# A two-helix minibinder against S-adenosylmethionine decarboxylase proenzyme

Target sequence, from S-adenosylmethionine decarboxylase proenzyme: MNALGRHLLMELEDCNEETLNNLEALKAAMLTAADEAGATVMGESFHRFSPHGISGVVVIAESHLCIHTWPEYGYAAADIFTCGTTVQPEKAAEVLVEKLGARKHSLQEIPRGLRVTERARLG

Starting binder, 66 residues: SERLRQEKALMKAGFEATLAYFRALGKAHGEENTGEFKKFMKRFEELKDLYQAAMQAKIDAADANQ

Computed backbone of the complex, before any changes:
């Protein structure tokens, strides 16, 4: 299939709860993940909610990485959305598992933009 | 450069969906009107615009080489 983009959806379970609520640690983990994937970072924005939980995004030249944490459950949901062929989003996923201390995780990849290429072929 | 235009459009839709989700989280936490949350959202919108401009520059360069 010739998709325009790759969207990796991660469930990160049994994580280090302190890391999931530590704004600087989470930001560093996400920036390291982008770097290990070979992405070009354009910037980031992160917010810690009261009483706990963080949402954040790292914008890269190839699209973005996003994360939401629920420290009270030891859980994070992350998505790694890329286009082009120069990044290796699987490496970003591996970094997040390690840095967040996830003892269980799942990864699902969804090809994006298939209807655009499919329509042109079927048309 | 038609593929680049399609990628730009797809990523724009992705950014808009993410923005909508962040707004929903802000509302759910009762934080949508705080200065800190607004600054977070504004920064992300600025990055979205920067990304779109960078993609347009790639498209323009590809068009100039045709």
């Amino acid at each position: 299939m010739n998709a325009l983009g790759r969207h990796l959806l991660m469930e990160l379970e049994d994580c280090n709860e302190e890391t999931l609520n530590n704004l600087e640690a989470l930001k560093a983990a996400m920036l390291t993940a982008a770097d290990e994937a070979g992405a070009t970072v354009m910037g980031e924005s992160f917010h810690r909610f009261s009483p706990h939980g963080i949402s954040g995004v790292v914008v890269i030249a190839e699209s973005h990485l996003c994360i939401h944490t629920w420290p009270e459950y030891g859980y994070a949901a992350a998505d790694i959305f890329t286009c082009g062929t120069t990044v290796q989003p699987e490496k970003a996923a591996e970094v997040l598992v390690e840095k967040l201390g996830a003892r269980k995780h799942s990864l699902q990849e969804i090809p994006r933009g298939l209807r655009v290429t499919e329509r042109a072929r079927l048309g | 450069s038609e593929r680049l235009r399609q990628e730009k459009a797809l990523m724009k839709a992705g950014f808009e969906a993410t923005l909508a989700y962040f707004r929903a989280l802000g509302k759910a936490h009762g934080e949508e009107n705080t200065g800190e949350f607004k600054k977070f959202m504004k920064r992300f919108e600025e990055l979205k615009d920067l990304y779109q401009a960078a993609m347009q520059a790639k498209i323009d360069a590809a068009d100039a080489n045709q």

The site lay mostly on the target's β-strands. Binder helix 1 ran from target L4 and C83 past H64 to H68, the connecting loop met target H47, F49 and S50, and helix 2 returned along target S45 toward M42 and A61.

All structures and effects on binding were predicted by computer, and none was measured. Each mutant was made from the best binder so far, called the current lead, and compared with it.

## Helix 1 and the face of the sheet

E7D ranked about the same as the starting design and was not kept. Binder E7 had rested against target C83, whereas the shorter aspartate only grazed target L4. The hydrogen bond from binder R3 to the target A3 backbone and the packing on target F81 also disappeared, while binder F15 and T18 gained contacts. The lost interactions were apparently minor or offset.

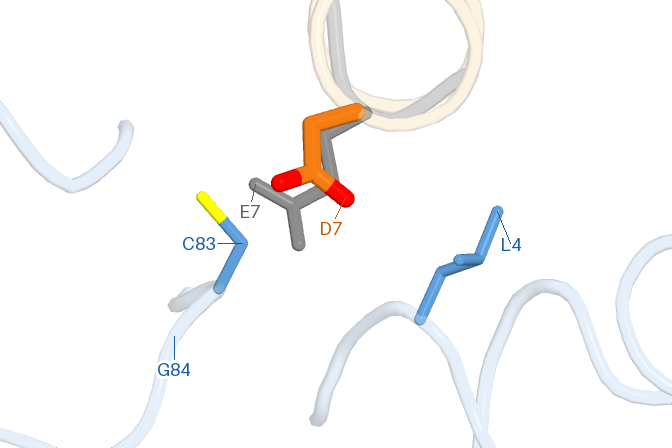
E7D near target L4, C83 and G84, with the old side chain in gray, the new one in orange and target residues in blue. These views use one predicted model apiece and draw its polar contacts as dashes; the text counts only contacts that most of the models share.

F15S/F37L ranked far worse. Binder F15 had covered target V59 and H64, and binder F37 had lain against target H47 and F49. The mutant could not be placed reliably, so its contacts were unknown. Loss of aromatic packing was a plausible cause, though neither mutation could be blamed individually.

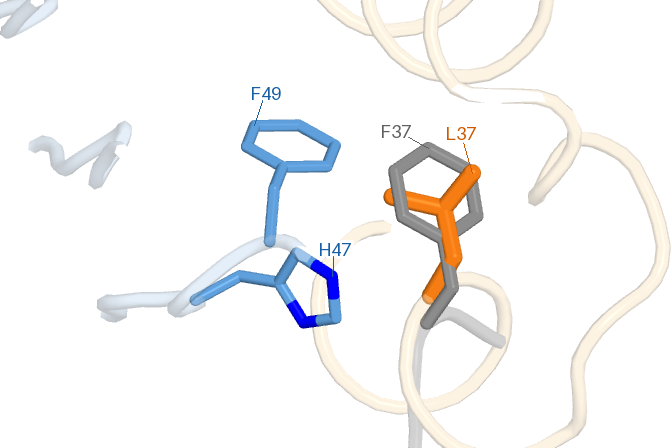
F37L beside target H47 and F49.

F22L left the ranking essentially unchanged, and the lead stayed as it was. Leucine still reached target H68 but gave up target S55 and V57, and binder L25 lost its contact with target H68. A smaller hydrophobic side chain seemed sufficient here.

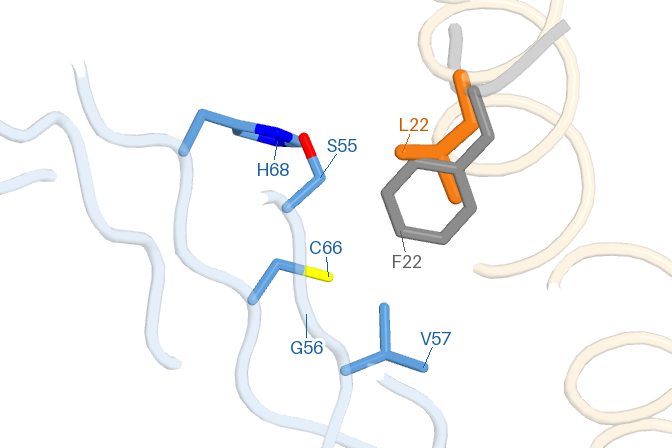
F22L with target S55, V57 and H68.

## The loop and the start of helix 2

F40I was expected to be a weaker binder. The phenylalanine had spread over target S45, F46, H47 and S55. Isoleucine kept the backbone hydrogen bond to target S45 but packed only against F46 and H47. Farther along the helix, binder F44 and Y51 also lost packing.

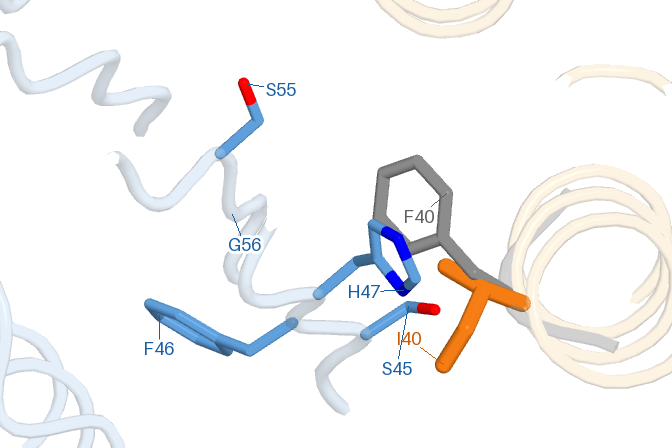
F40I among target S45, F46, H47 and S55.

F40G also ranked lower. Glycine preserved the same backbone hydrogen bond and none of the packing. Together, these mutants suggested that the broad ring supplied coverage that neither a branched aliphatic group nor the backbone could replace.

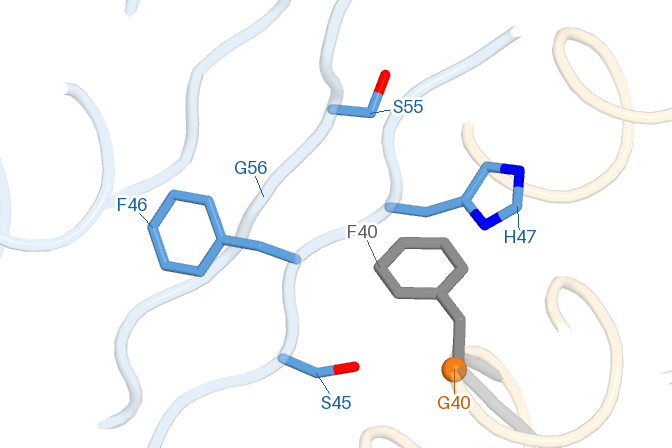
F40G among target S45, F46, H47 and S55.

N33D made no appreciable difference and was set aside. Neither asparagine nor aspartate at this loop position touched the target consistently, which probably explained why the added charge was tolerated.

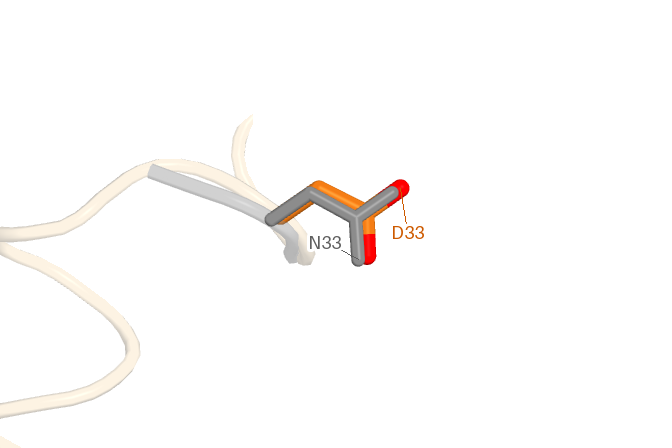
N33D, with no target residue close enough to draw.

E31R ranked far lower. Binder E31 had hydrogen-bonded to target H47 and the S50 backbone while leaning on F49. Arginine retained only the F49 contact. A carboxylate accepts hydrogen bonds and a guanidinium group donates them, so this patch appeared to need an acceptor.

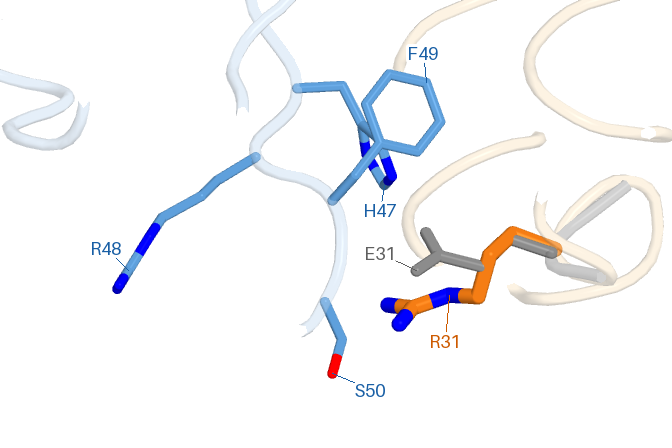
E31R next to target H47, F49 and S50.

F37T/L50I was predicted to be a much weaker binder. Threonine traded the ring's packing on target H47 and F49 for a hydrogen bond to H47, while binder I50 touched target M42 as leucine had. Both mutants lacking F37 fared badly, hinting that its ring mattered, but each carried a second mutation.

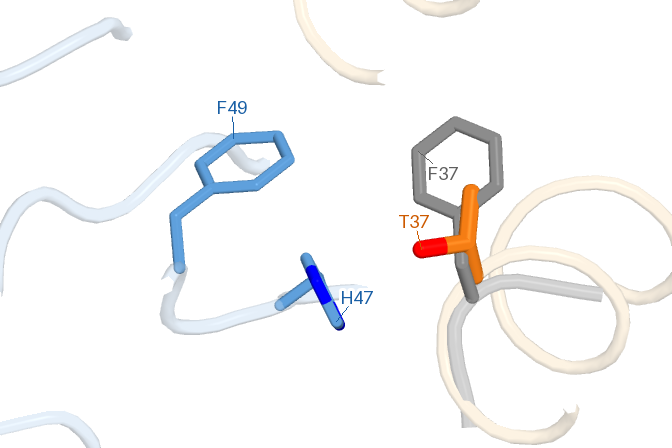
F37T beside target H47 and F49.

E31L/R43L ranked far worse than the current lead. No dependable binding geometry emerged. A leucine side chain cannot make the hydrogen bonds of binder E31, which would fit the E31R result, although replacing binder R43, which had lain against target S45, may have contributed.

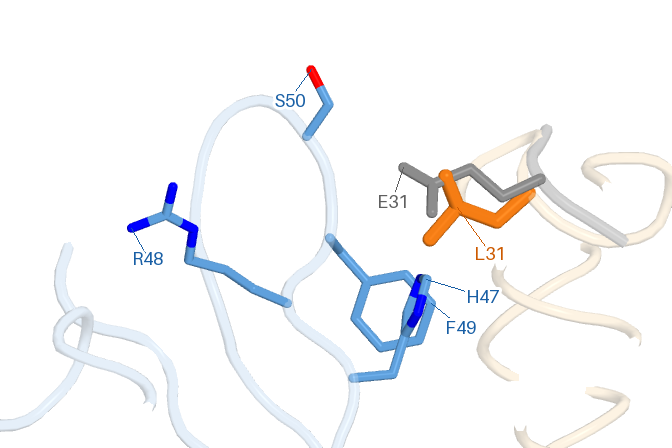
E31L laid onto the earlier design's pose, near target H47, F49 and S50.

R43N ranked level with the starting design, which remained the lead. Asparagine kept the packing on target S45 and formed hydrogen bonds to it and to the target E44 backbone. Arginine's length and charge seemed dispensable, and the new bonds brought no evident net benefit.

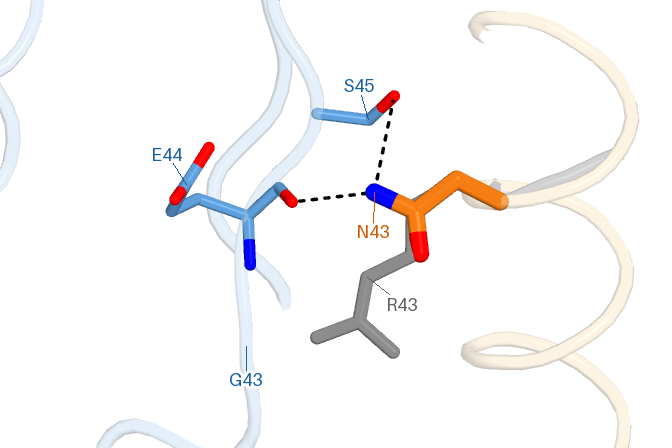
R43N alongside target G43, E44 and S45.

## Farther along helix 2

K48I ranked better and became the current lead. Neither lysine nor isoleucine made lasting contact with the target. Elsewhere, binder F15 gained target S63 and binder R3 lost its hydrogen bond to target A3, but both shifts had also accompanied the neutral E7D. The contacts did not explain the gain.

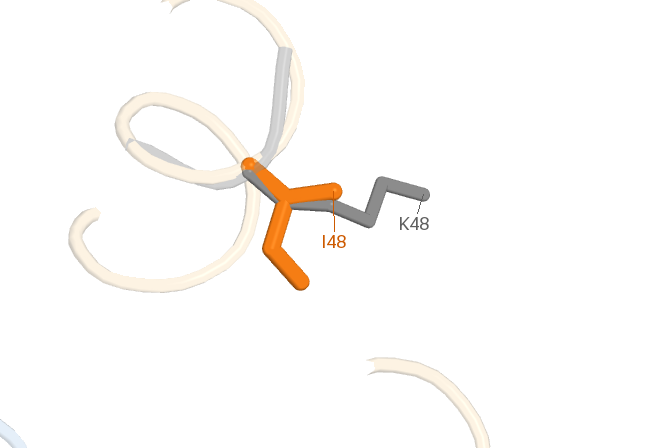
K48I, with no target residue near enough to show.

With K58N, the ranking hardly moved, and lysine was retained. Neither side chain engaged the target steadily, consistent with a position outside the working interface.

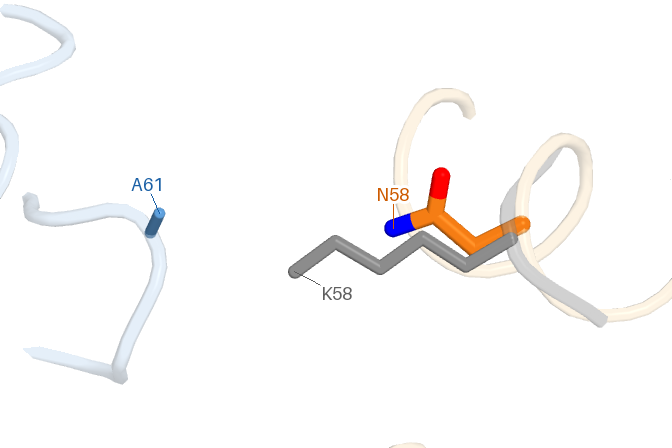
K58N with target A61.

## Helix 1 opposite target H68 and D79

T18W ranked on a par with the current lead and was not adopted. In that lead, binder T18 hydrogen-bonded to target H64 and touched C66. Tryptophan instead covered target C66, I67 and D79 and hydrogen-bonded to D79, while binder F22 lost target V57. The larger side chain seemed to exchange one set of interactions for another of similar value.

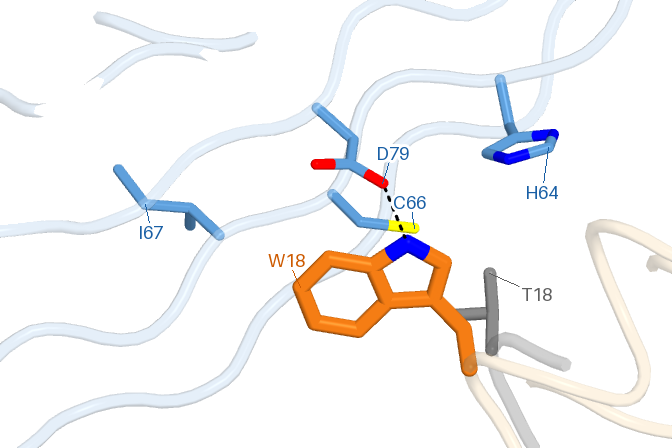
T18W among target H64, C66, I67 and D79.

Y21R was expected to be a stronger binder, and it joined K48I in the lead. Tyrosine had only brushed target H68 and W70, whereas arginine formed a salt bridge with target D79. Pairing a long, positive side chain with that carboxylate probably accounted for the gain, despite some lost packing on target F81 and V59.

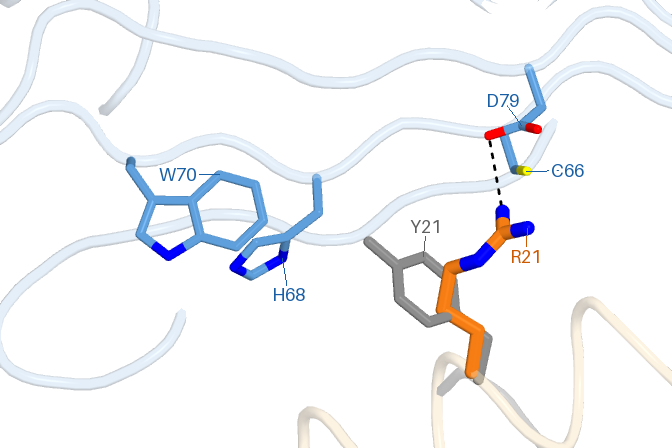
Y21R with target H68, W70 and D79.

L25I/N33D ranked neither higher nor lower to any real degree and was dropped. Isoleucine kept leucine's contact with target H68 and added target F49, while binder D33 again had no regular partner. Either aliphatic side chain appeared adequate at position 25.

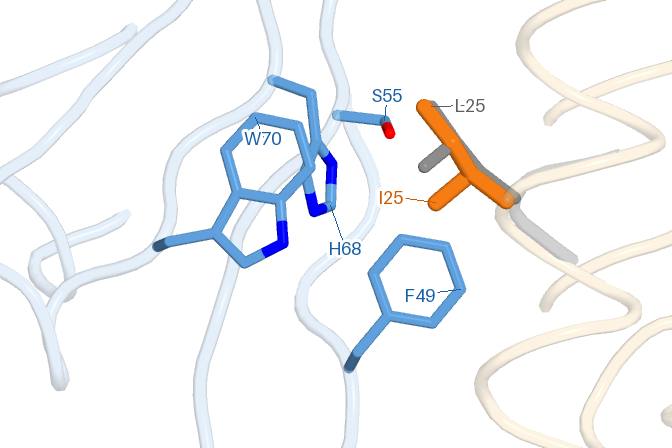
L25I near target F49, S55, H68 and W70.

## Helix 2 opposite target V59 to A61

L47H/Y51N ranked higher, and both mutations were carried forward. The binder's new H47 kept leucine's contacts with target G43 and V59 but lost E44. Binder Y51 had rested on target M42, A61 and S63, whereas asparagine hydrogen-bonded to the backbone of target I60 and A61. Binder Q6, L10 and M11 also gained contacts. A small amide is well suited to pairing with exposed backbone, which may have driven the improvement, but neither mutation was tested alone.

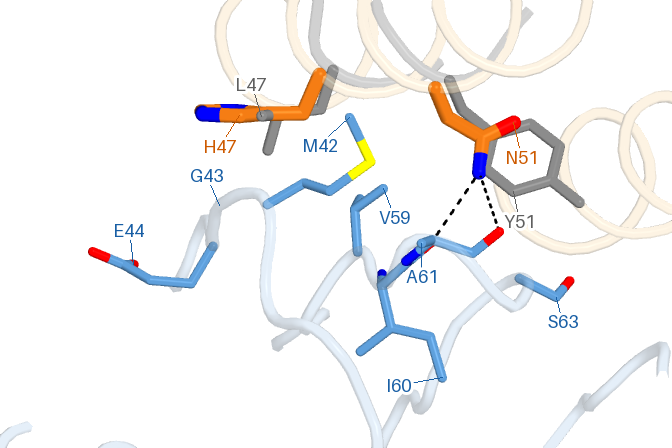
L47H/Y51N with target M42, G43, V59, I60 and A61.

## The whole interface

The best design carried Y21R/L47H/K48I/Y51N. It ranked far better than the start, and its interface was predicted with confidence.

Its sequence: SERLRQEKALMKAGFEATLARFRALGKAHGEENTGEFKKFMKRFEEHIDLNQAAMQAKIDAADANQ

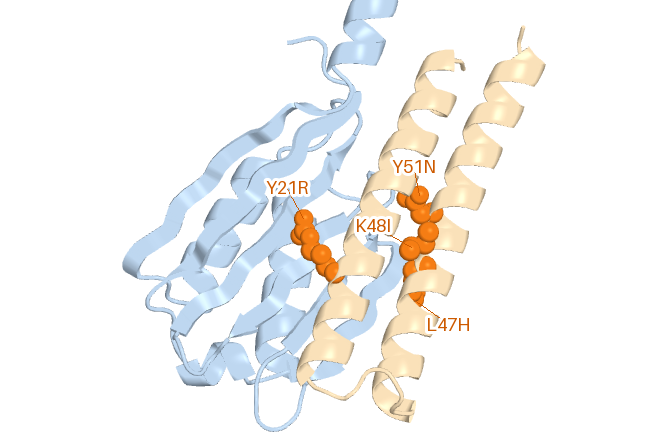
The final complex, with the target in pale blue, the binder in pale orange and side chains that differ from the start as orange spheres.

Around target H47, F49 and S50, the predictions favored a hydrogen-bond acceptor, glutamate, at binder position 31, with a broad aromatic ring nearby at 40. Phenylalanine also looked worth keeping at 37 and at 15, although that evidence came only from double mutants. Target D79 was best matched by arginine at binder position 21, and target V59 to A61 by binder H47 and N51 together. Isoleucine was preferred to lysine at binder position 48 for no clear structural reason.

Binder positions 7, 18, 22, 25, 33 and 58 tolerated the replacements tried, and 43 accepted asparagine. The predictions argued against arginine or, less certainly, leucine at 31, against shrinking F40, and probably against removing the rings at 15 and 37.